Q: The target is DNA polymerase V from Cellvibrionaceae.

Target sequence: MNIAETLPTAIQTQLTLPLYLHSAQAGFDSPADEDEPGVDLNDLLVRRAATTFCARVRGELMRDDGLFDGDLLIVDRSLYPAHGDIVVAALDGELLCRRLDLRNSRLLAADSSAEPLSLHDSADLRIEGVVTGSVRQHR

Starting minibinder: SDRFLPAEFYHQHGDRTYRYRLVLALFDDGELGPLFYPVPDDDDPEAALRRRQANAFGRIVLRSLAEYRAAGETDLERIAADFAAEFERFVQ

The predicted pose of the binder on its target:
């Protein structure tokens, strides 16, 4: 199992944070001039709240795709999966995070020791949504 | 470069309209790849049956794509329309 929990998306507050622009000449600058918009993480990460949920990564199966234990995934149920997308899938009542390989009709972990999952041979495998982003806390 | 065509299929049964998705991929080397699955629905009492039906039809899609590939067919909209008609017969 490599999804520890899921959470519905609940957005109740707009919170605009300063955005610092990076340039080759200046390195990290202070917030840009008065015309630069800040960033609201909800607007950045969630495009369709009604179809979006969060899922927590467990383990290291997707480490080589940049997803680590404890990461929070932003998952949108309304999107059509494309080849190479990272998806959340359900198998036998458990949620999995995998990369979609349409060429070979498989779901892949980013760890060669994990067996690929055939998309159409498993009676209880279904796609739950497309991962559109992730959040990792370092403290 | 690679091309992708998403499509939605529908099955009316009783009071409910069930939704399914087909994604067809055509890769630069001529390979065709499909994905067929039911649209998730939190309160579907027949979800397990729909998953089994979708997986069975997905295997039909895989077999039929070999024929399209051998024929050199690259019109994904035509292929999807053929599968839509086939799906309607499959769910009868």
């Amino acid at each position: 199992m490599n999804i520890a929990e899921t959470l519905p998306t609940a957005i109740q507050t707009q919170l605009t944070l300063p955005l610092y622009l990076h340039s080759a000449q200046a390195g990290f600058d202070s917030p840009a001039d008065e015309d630069e918009p800040g960033v609201d993480l909800n607007d950045l990460l969630v495009r369709r709240a009604a179809t979006t949920f969060c899922a927590r990564v467990r383990g290291e199966l997707m480490r080589d795709d940049g997803l680590f234990d404890g990461d929070l995934l932003i998952v949108d149920r309304s999107l059509y999966p494309a080849h190479g997308d990272i998806v959340v899938a359900a198998l036998d009542g458990e949620l999995l995070c995998r990369r979609l390989d349409l060429r070979n009709s498989r779901l892949l972990a980013a760890d060669s020791s994990a067996e690929p999952l055939s998309l159409h041979d498993s009676a209880d495998l279904r796609i739950e949504g497309v991962v559109t982003g992730s959040v990792r806390q370092h403290r | 470069s690679d091309r992708f065509l998403p499509a939605e299929f529908y099955h009316q049964h009783g009071d409910r309209t069930y939704r399914y998705r087909l994604v067809l991929a055509l890769f630069d080397d001529g390979e065709l790849g499909p994905l067929f699955y039911p649209v998730p629905d939190d309160d579907d009492p027949e979800a397990a049956l729909r998953r089994r039906q979708a997986n069975a039809f997905g295997r039909i899609v895989l077999r039929s794509l070999a024929e399209y590939r051998a024929a050199g067919e690259t019109d994904l909209e035509r292929i999807a329309a053929d599968f839509a008609a086939e799906f309607e017969r499959f769910v009868q």

Every structure and binding outcome discussed here is a computational prediction, not a measurement. Does changing the binder's glutamate 31 to methionine cost us anything in binding?

A: No, it gains predicted binding. Glu31 only grazes the target's Arg103, whereas Met31 rests against it, probably because its flexible, nonpolar side chain suits arginine's hydrocarbon stem. Met31 joins the baseline, the best design so far, on which each new trial builds.

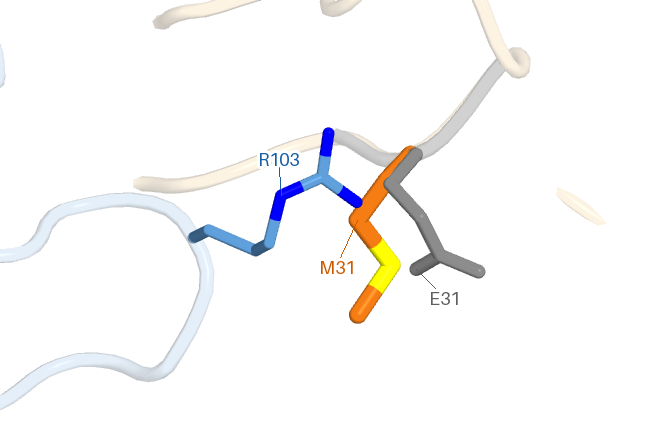
Glutamate 31 to methionine beside target Arg103, with the old side chain gray, the new one orange and the target's residues blue. Each close-up shows one of several predicted models, with close polar atoms joined by dashes; only those that persist from model to model count as bonds in the text.

Q: How would you describe the impact of arginine 51 to tyrosine together with asparagine 55 to aspartate?

A: Negative, the predictions suggest. Tyr51 still contacts the target's Arg126, but Asp55 loses asparagine's hydrogen bonds to the target backbone at Ser122, Ala123 and Leu125. Aspartate's charged side chain cannot donate hydrogen bonds, a plausible cause, though neither change is tested alone. The baseline stays.

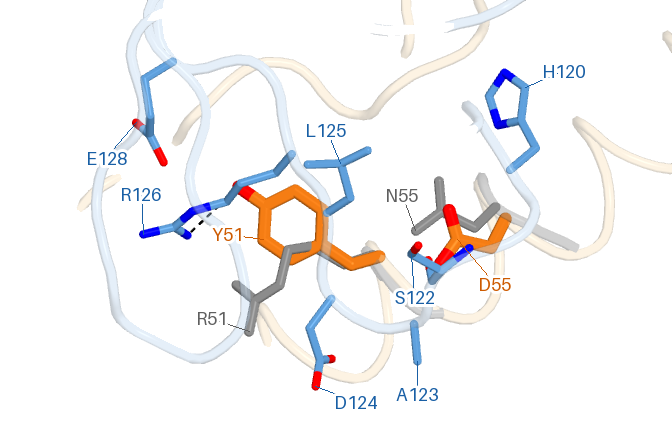
Arginine 51 to tyrosine and asparagine 55 to aspartate, with target residues including Ser122, Ala123, Leu125 and Arg126.

Q: What consequence does leucine 32 to tyrosine have for binding?

A: Modelled binding becomes stronger. Leu32 has no lasting target contact, and Tyr32 only brushes the target's Leu102 and Arg103, while the binder's Ala25 and Phe27 lose their packing against Leu102. The contacts don't explain the gain, but Tyr32 is carried forward.

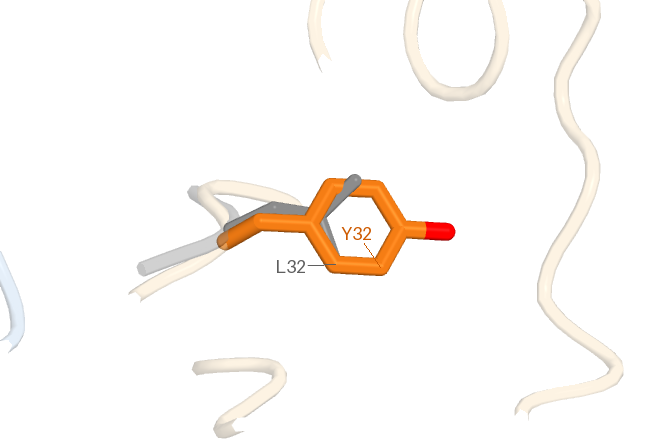
Leucine 32 to tyrosine, with no target residue near enough to draw.

Q: Could you help me understand how valine 23 to histidine plus glycine 58 to alanine affects recognition of the target?

A: Predicted recognition suffers. His23 stays against the target's Tyr80 and adds a hydrogen bond to its Pro81 backbone, while Ala58 meets its His120. However, binder Phe4 leaves Pro81, and binder Arg21 loses its hold on the target's Arg77 and Ser78. Those losses may outweigh the additions, and neither change is kept.

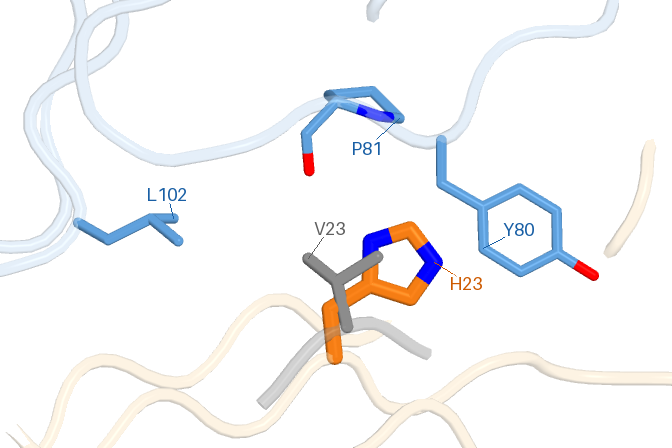
Valine 23 to histidine, with target Tyr80, Pro81 and Leu102.

Q: Is binding enhanced by changing phenylalanine 4 to tyrosine?

A: No, it is predicted to be essentially unaltered. The ring keeps touching the target's Ala82 and trades packing against its Pro81 for a hydrogen bond to its His83 backbone. That looks like an even exchange, and Phe4 stays.

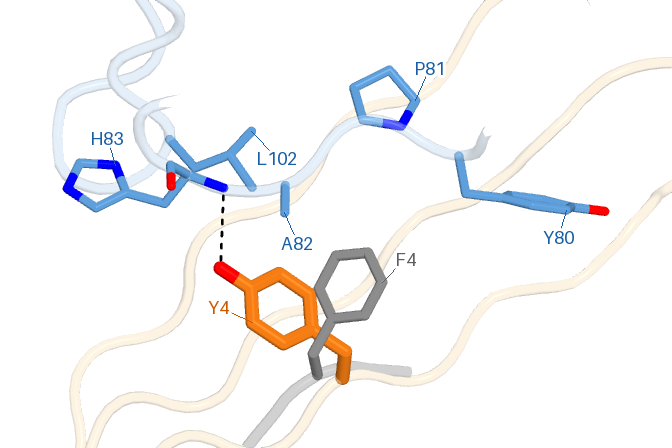
Phenylalanine 4 to tyrosine, near target Pro81, Ala82 and His83.

Q: Does tyrosine 37 to leucine cost us anything?

A: Yes, a great deal of predicted binding is lost. Tyr37, on the binder's third strand, lies against the target's Pro81 and Ile127. Leucine may be too small to span that nonpolar patch, but the variant cannot be placed reliably, so its contacts are unknown. The baseline keeps Tyr37.

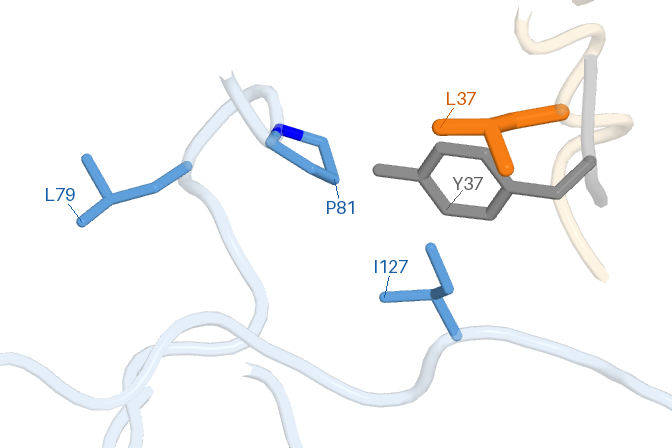
Tyrosine 37 to leucine, with target Leu79, Pro81 and Ile127.

Q: What is the impact of valine 23 to threonine?

A: Negative, going by the model. Thr23, on the second strand, gives up valine's contact with the target's Tyr80 and hydrogen bonds to its Pro81 backbone. Binder Asn55 also loses its bond to target Ala123. Both polar replacements at position 23 reach Pro81 in poorer designs, suggesting that this spot prefers a nonpolar side chain. Val23 remains.

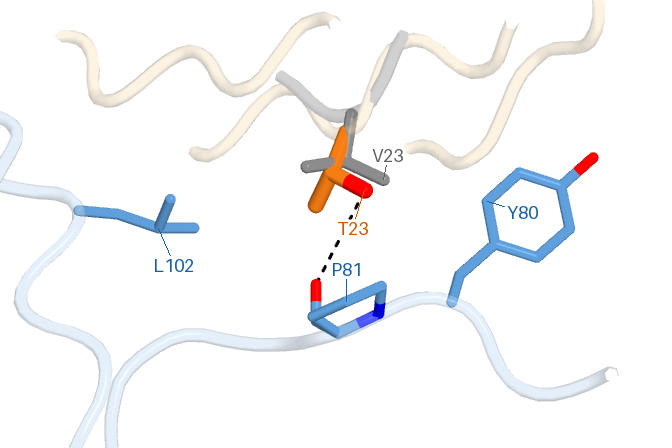
Valine 23 to threonine, with target Tyr80, Pro81 and Leu102.

Q: What happens to binding with alanine 7 to methionine and glycine 58 to phenylalanine?

A: Computed binding becomes much weaker. Ala7 skims the target's Tyr80, and Met7 finds no steady partner. On the helix, Phe58 presses against the target's Leu119 and His120, where glycine makes little contact, but the backbone of binder Phe36 loses its hydrogen bond to His120. Crowding would fit both enlargements of position 58, although neither is isolated. Both changes are dropped.

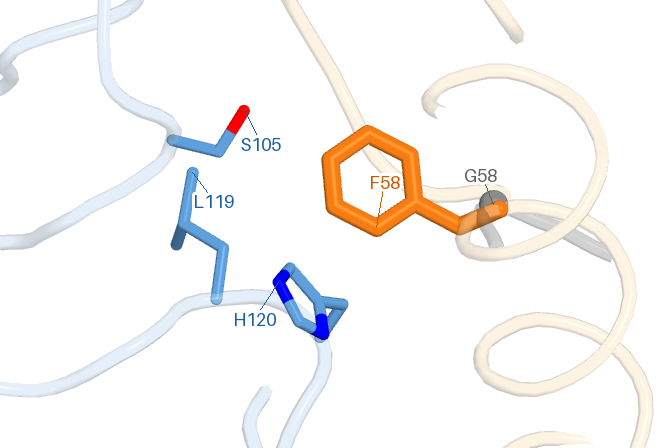
Glycine 58 to phenylalanine, with target Ser105, Leu119 and His120.

Q: I wonder how phenylalanine 27 to methionine affects recognition.

A: Recognition is expected to suffer badly. Met27, on the second strand, touches the target's His83 and Arg103 just as phenylalanine does. Surrounding contacts shift, though: some appear, but binder Leu35 leaves target Ile127, and binder Phe36 loses its bond to target His120. A flat, rigid ring may seat the sheet better than a flexible chain. Phe27 stays.

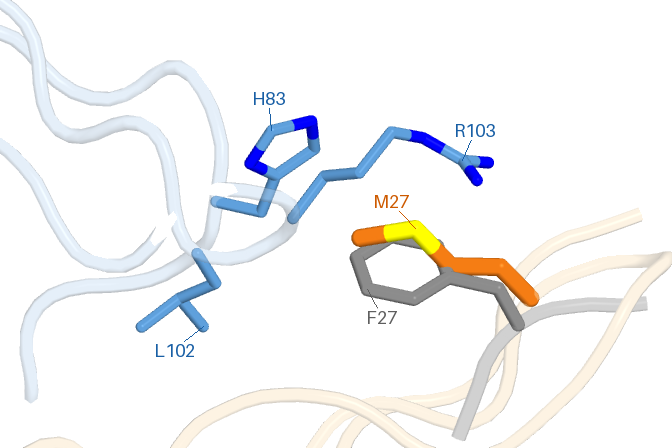
Phenylalanine 27 to methionine, with target His83, Leu102 and Arg103.

Q: Is binding enhanced by phenylalanine 27 to threonine?

A: No, predicted binding is greatly diminished, and no dependable bound arrangement emerges. Short, polar threonine probably cannot replace the ring's broad contact with the target's His83 and Arg103. The baseline is unchanged.

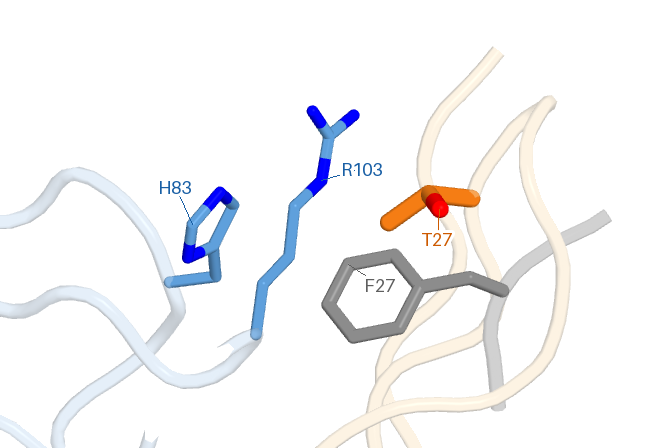
Phenylalanine 27 to threonine, with target His83 and Arg103.

Q: Is there a cost to changing proline 6 to leucine?

A: Yes, a large one in modelled binding. Either residue contacts the target's Tyr80, but with leucine, binder Phe4 leaves the target's Pro81 and Ala82, and binder Arg21 loses its bond to the target's Arg77 backbone. Proline's compact ring may help position the first strand, and it stays.

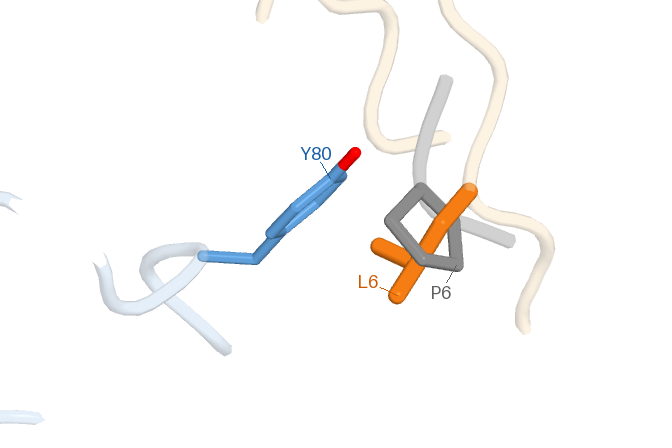
Proline 6 to leucine, beside target Tyr80.

Q: How would you describe the impact of phenylalanine 27 to leucine?

A: Strongly negative, according to the predictions. Leu27 still reaches the target's His83 and Arg103, and binder Asp28 gains a salt bridge to that arginine, yet binder Phe36 again loses its bond to target His120. With methionine, threonine and leucine all faring poorly, the position seems to need aromatic shape beyond simple hydrophobicity. Phe27 is retained.

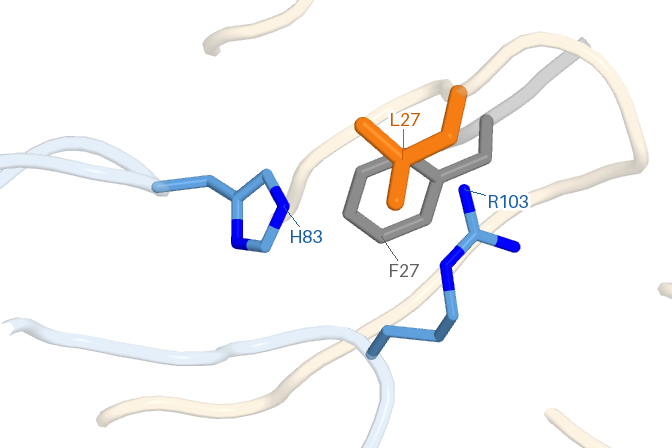
Phenylalanine 27 to leucine, with target His83 and Arg103.

Q: What consequence does arginine 59 to phenylalanine have?

A: Predicted binding becomes far weaker. Arg59, on the helix, lies along the target's His120 and hydrogen bonds to its backbone. A phenylalanine side chain cannot make that bond, which may be the cause, though the variant's placement is too uncertain to tell. Arg59 stays.

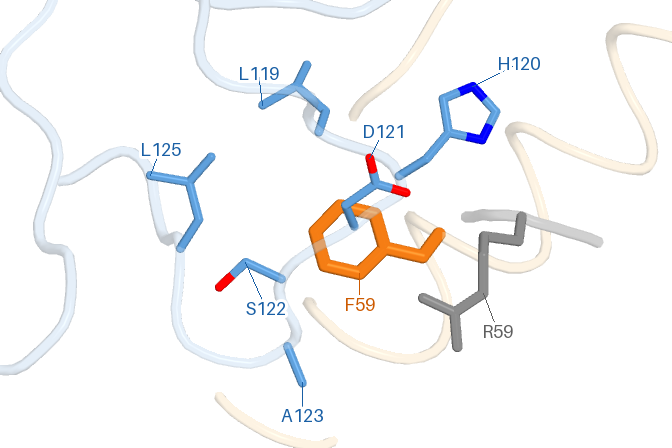
Arginine 59 to phenylalanine, near target Leu119, His120, Asp121 and Ser122.

Q: Could you explain the effect on recognition of arginine 51 to serine with leucine 62 to methionine?

A: Modelled recognition improves. Ser51 gives up arginine's salt bridge and other contacts with the target's Asp124, but still touches its Arg126, now without two positive charges side by side. Met62 settles against the target's Ser105 and His120, which leucine only skims, and binder Arg52 gains a hydrogen bond with target Ala123, backbone to backbone. Less repulsion, better packing or both could be responsible. Both changes enter the baseline.

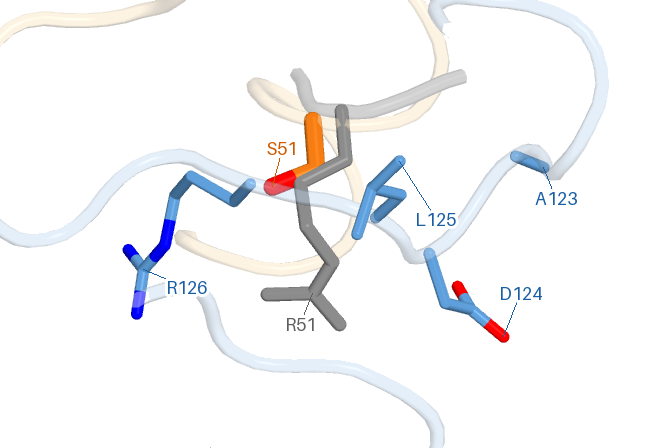
Arginine 51 to serine, with target Ala123, Asp124, Leu125 and Arg126.

Q: Does asparagine 55 to histidine enhance binding?

A: No, computed binding is diminished. Asparagine's hydrogen bonds to the target backbone at Ser122, Ala123 and Leu125 give way to bonding at His120, although histidine still leans on that loop. As with aspartate, losing this network probably matters. Asn55 is kept.

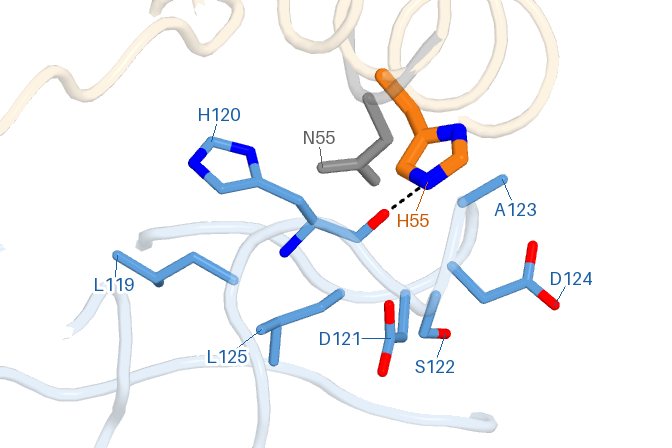
Asparagine 55 to histidine, with the target loop from Leu119 to Leu125.

Q: On this baseline, does phenylalanine 4 to tyrosine cost us anything?

A: No cost; predicted binding holds. Phe4 now rests on the target's His83, whereas Tyr4 bonds to that residue's backbone and touches the neighbouring Ala82. The trade again appears even, so Phe4 remains.

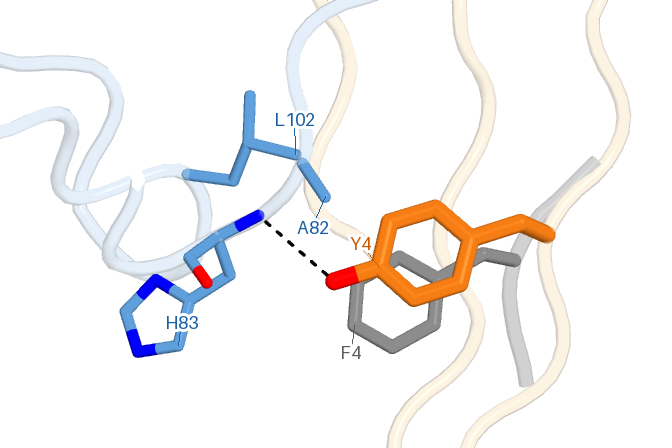
Phenylalanine 4 to tyrosine, with target Ala82, His83 and Leu102.

Q: Which design comes out best overall?

A: The one combining glutamate 31 to methionine, leucine 32 to tyrosine, arginine 51 to serine and leucine 62 to methionine. It is predicted to bind far better than the start, with a confidently modelled interface.

Final sequence: SDRFLPAEFYHQHGDRTYRYRLVLALFDDGMYGPLFYPVPDDDDPEAALRSRQANAFGRIVMRSLAEYRAAGETDLERIAADFAAEFERFVQ

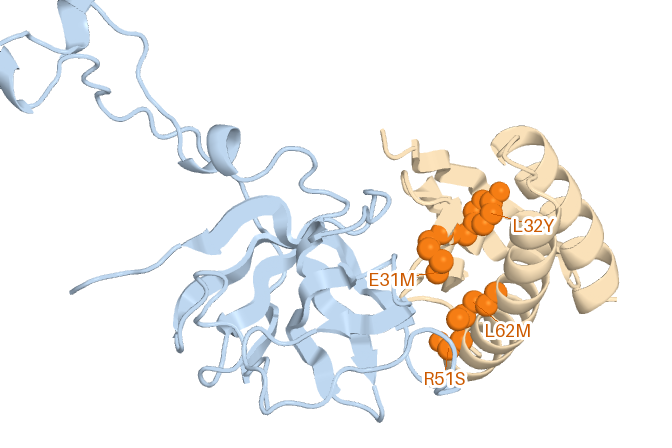
The whole final complex, with the target pale blue, the binder pale orange and side chains that differ from the start as orange spheres.

Q: What does this target want from a binder?

A: The predictions favor a sheet with closely fitting, largely nonpolar side chains: compact Pro6 and Val23 against the target's Tyr80, aromatic Phe27 against its His83, Leu102 and Arg103, and aromatic Tyr37 against its Pro81 and Ile127. Binder Met31 and Tyr32 help near target Arg103, while binder position 4 accepts phenylalanine or tyrosine.

On the binder's helix, they favor hydrogen bond donors, Asn55 and Arg59, for the backbone of the target loop from His120 to Leu125. Small, neutral Ser51 and flexible Met62 are favored as a pair.

They argue against removing the rings at binder positions 6, 27 and 37, making position 23 polar, replacing those helix donors and, less certainly, enlarging Gly58. An added contact seems worth little when it unsettles the ones around it.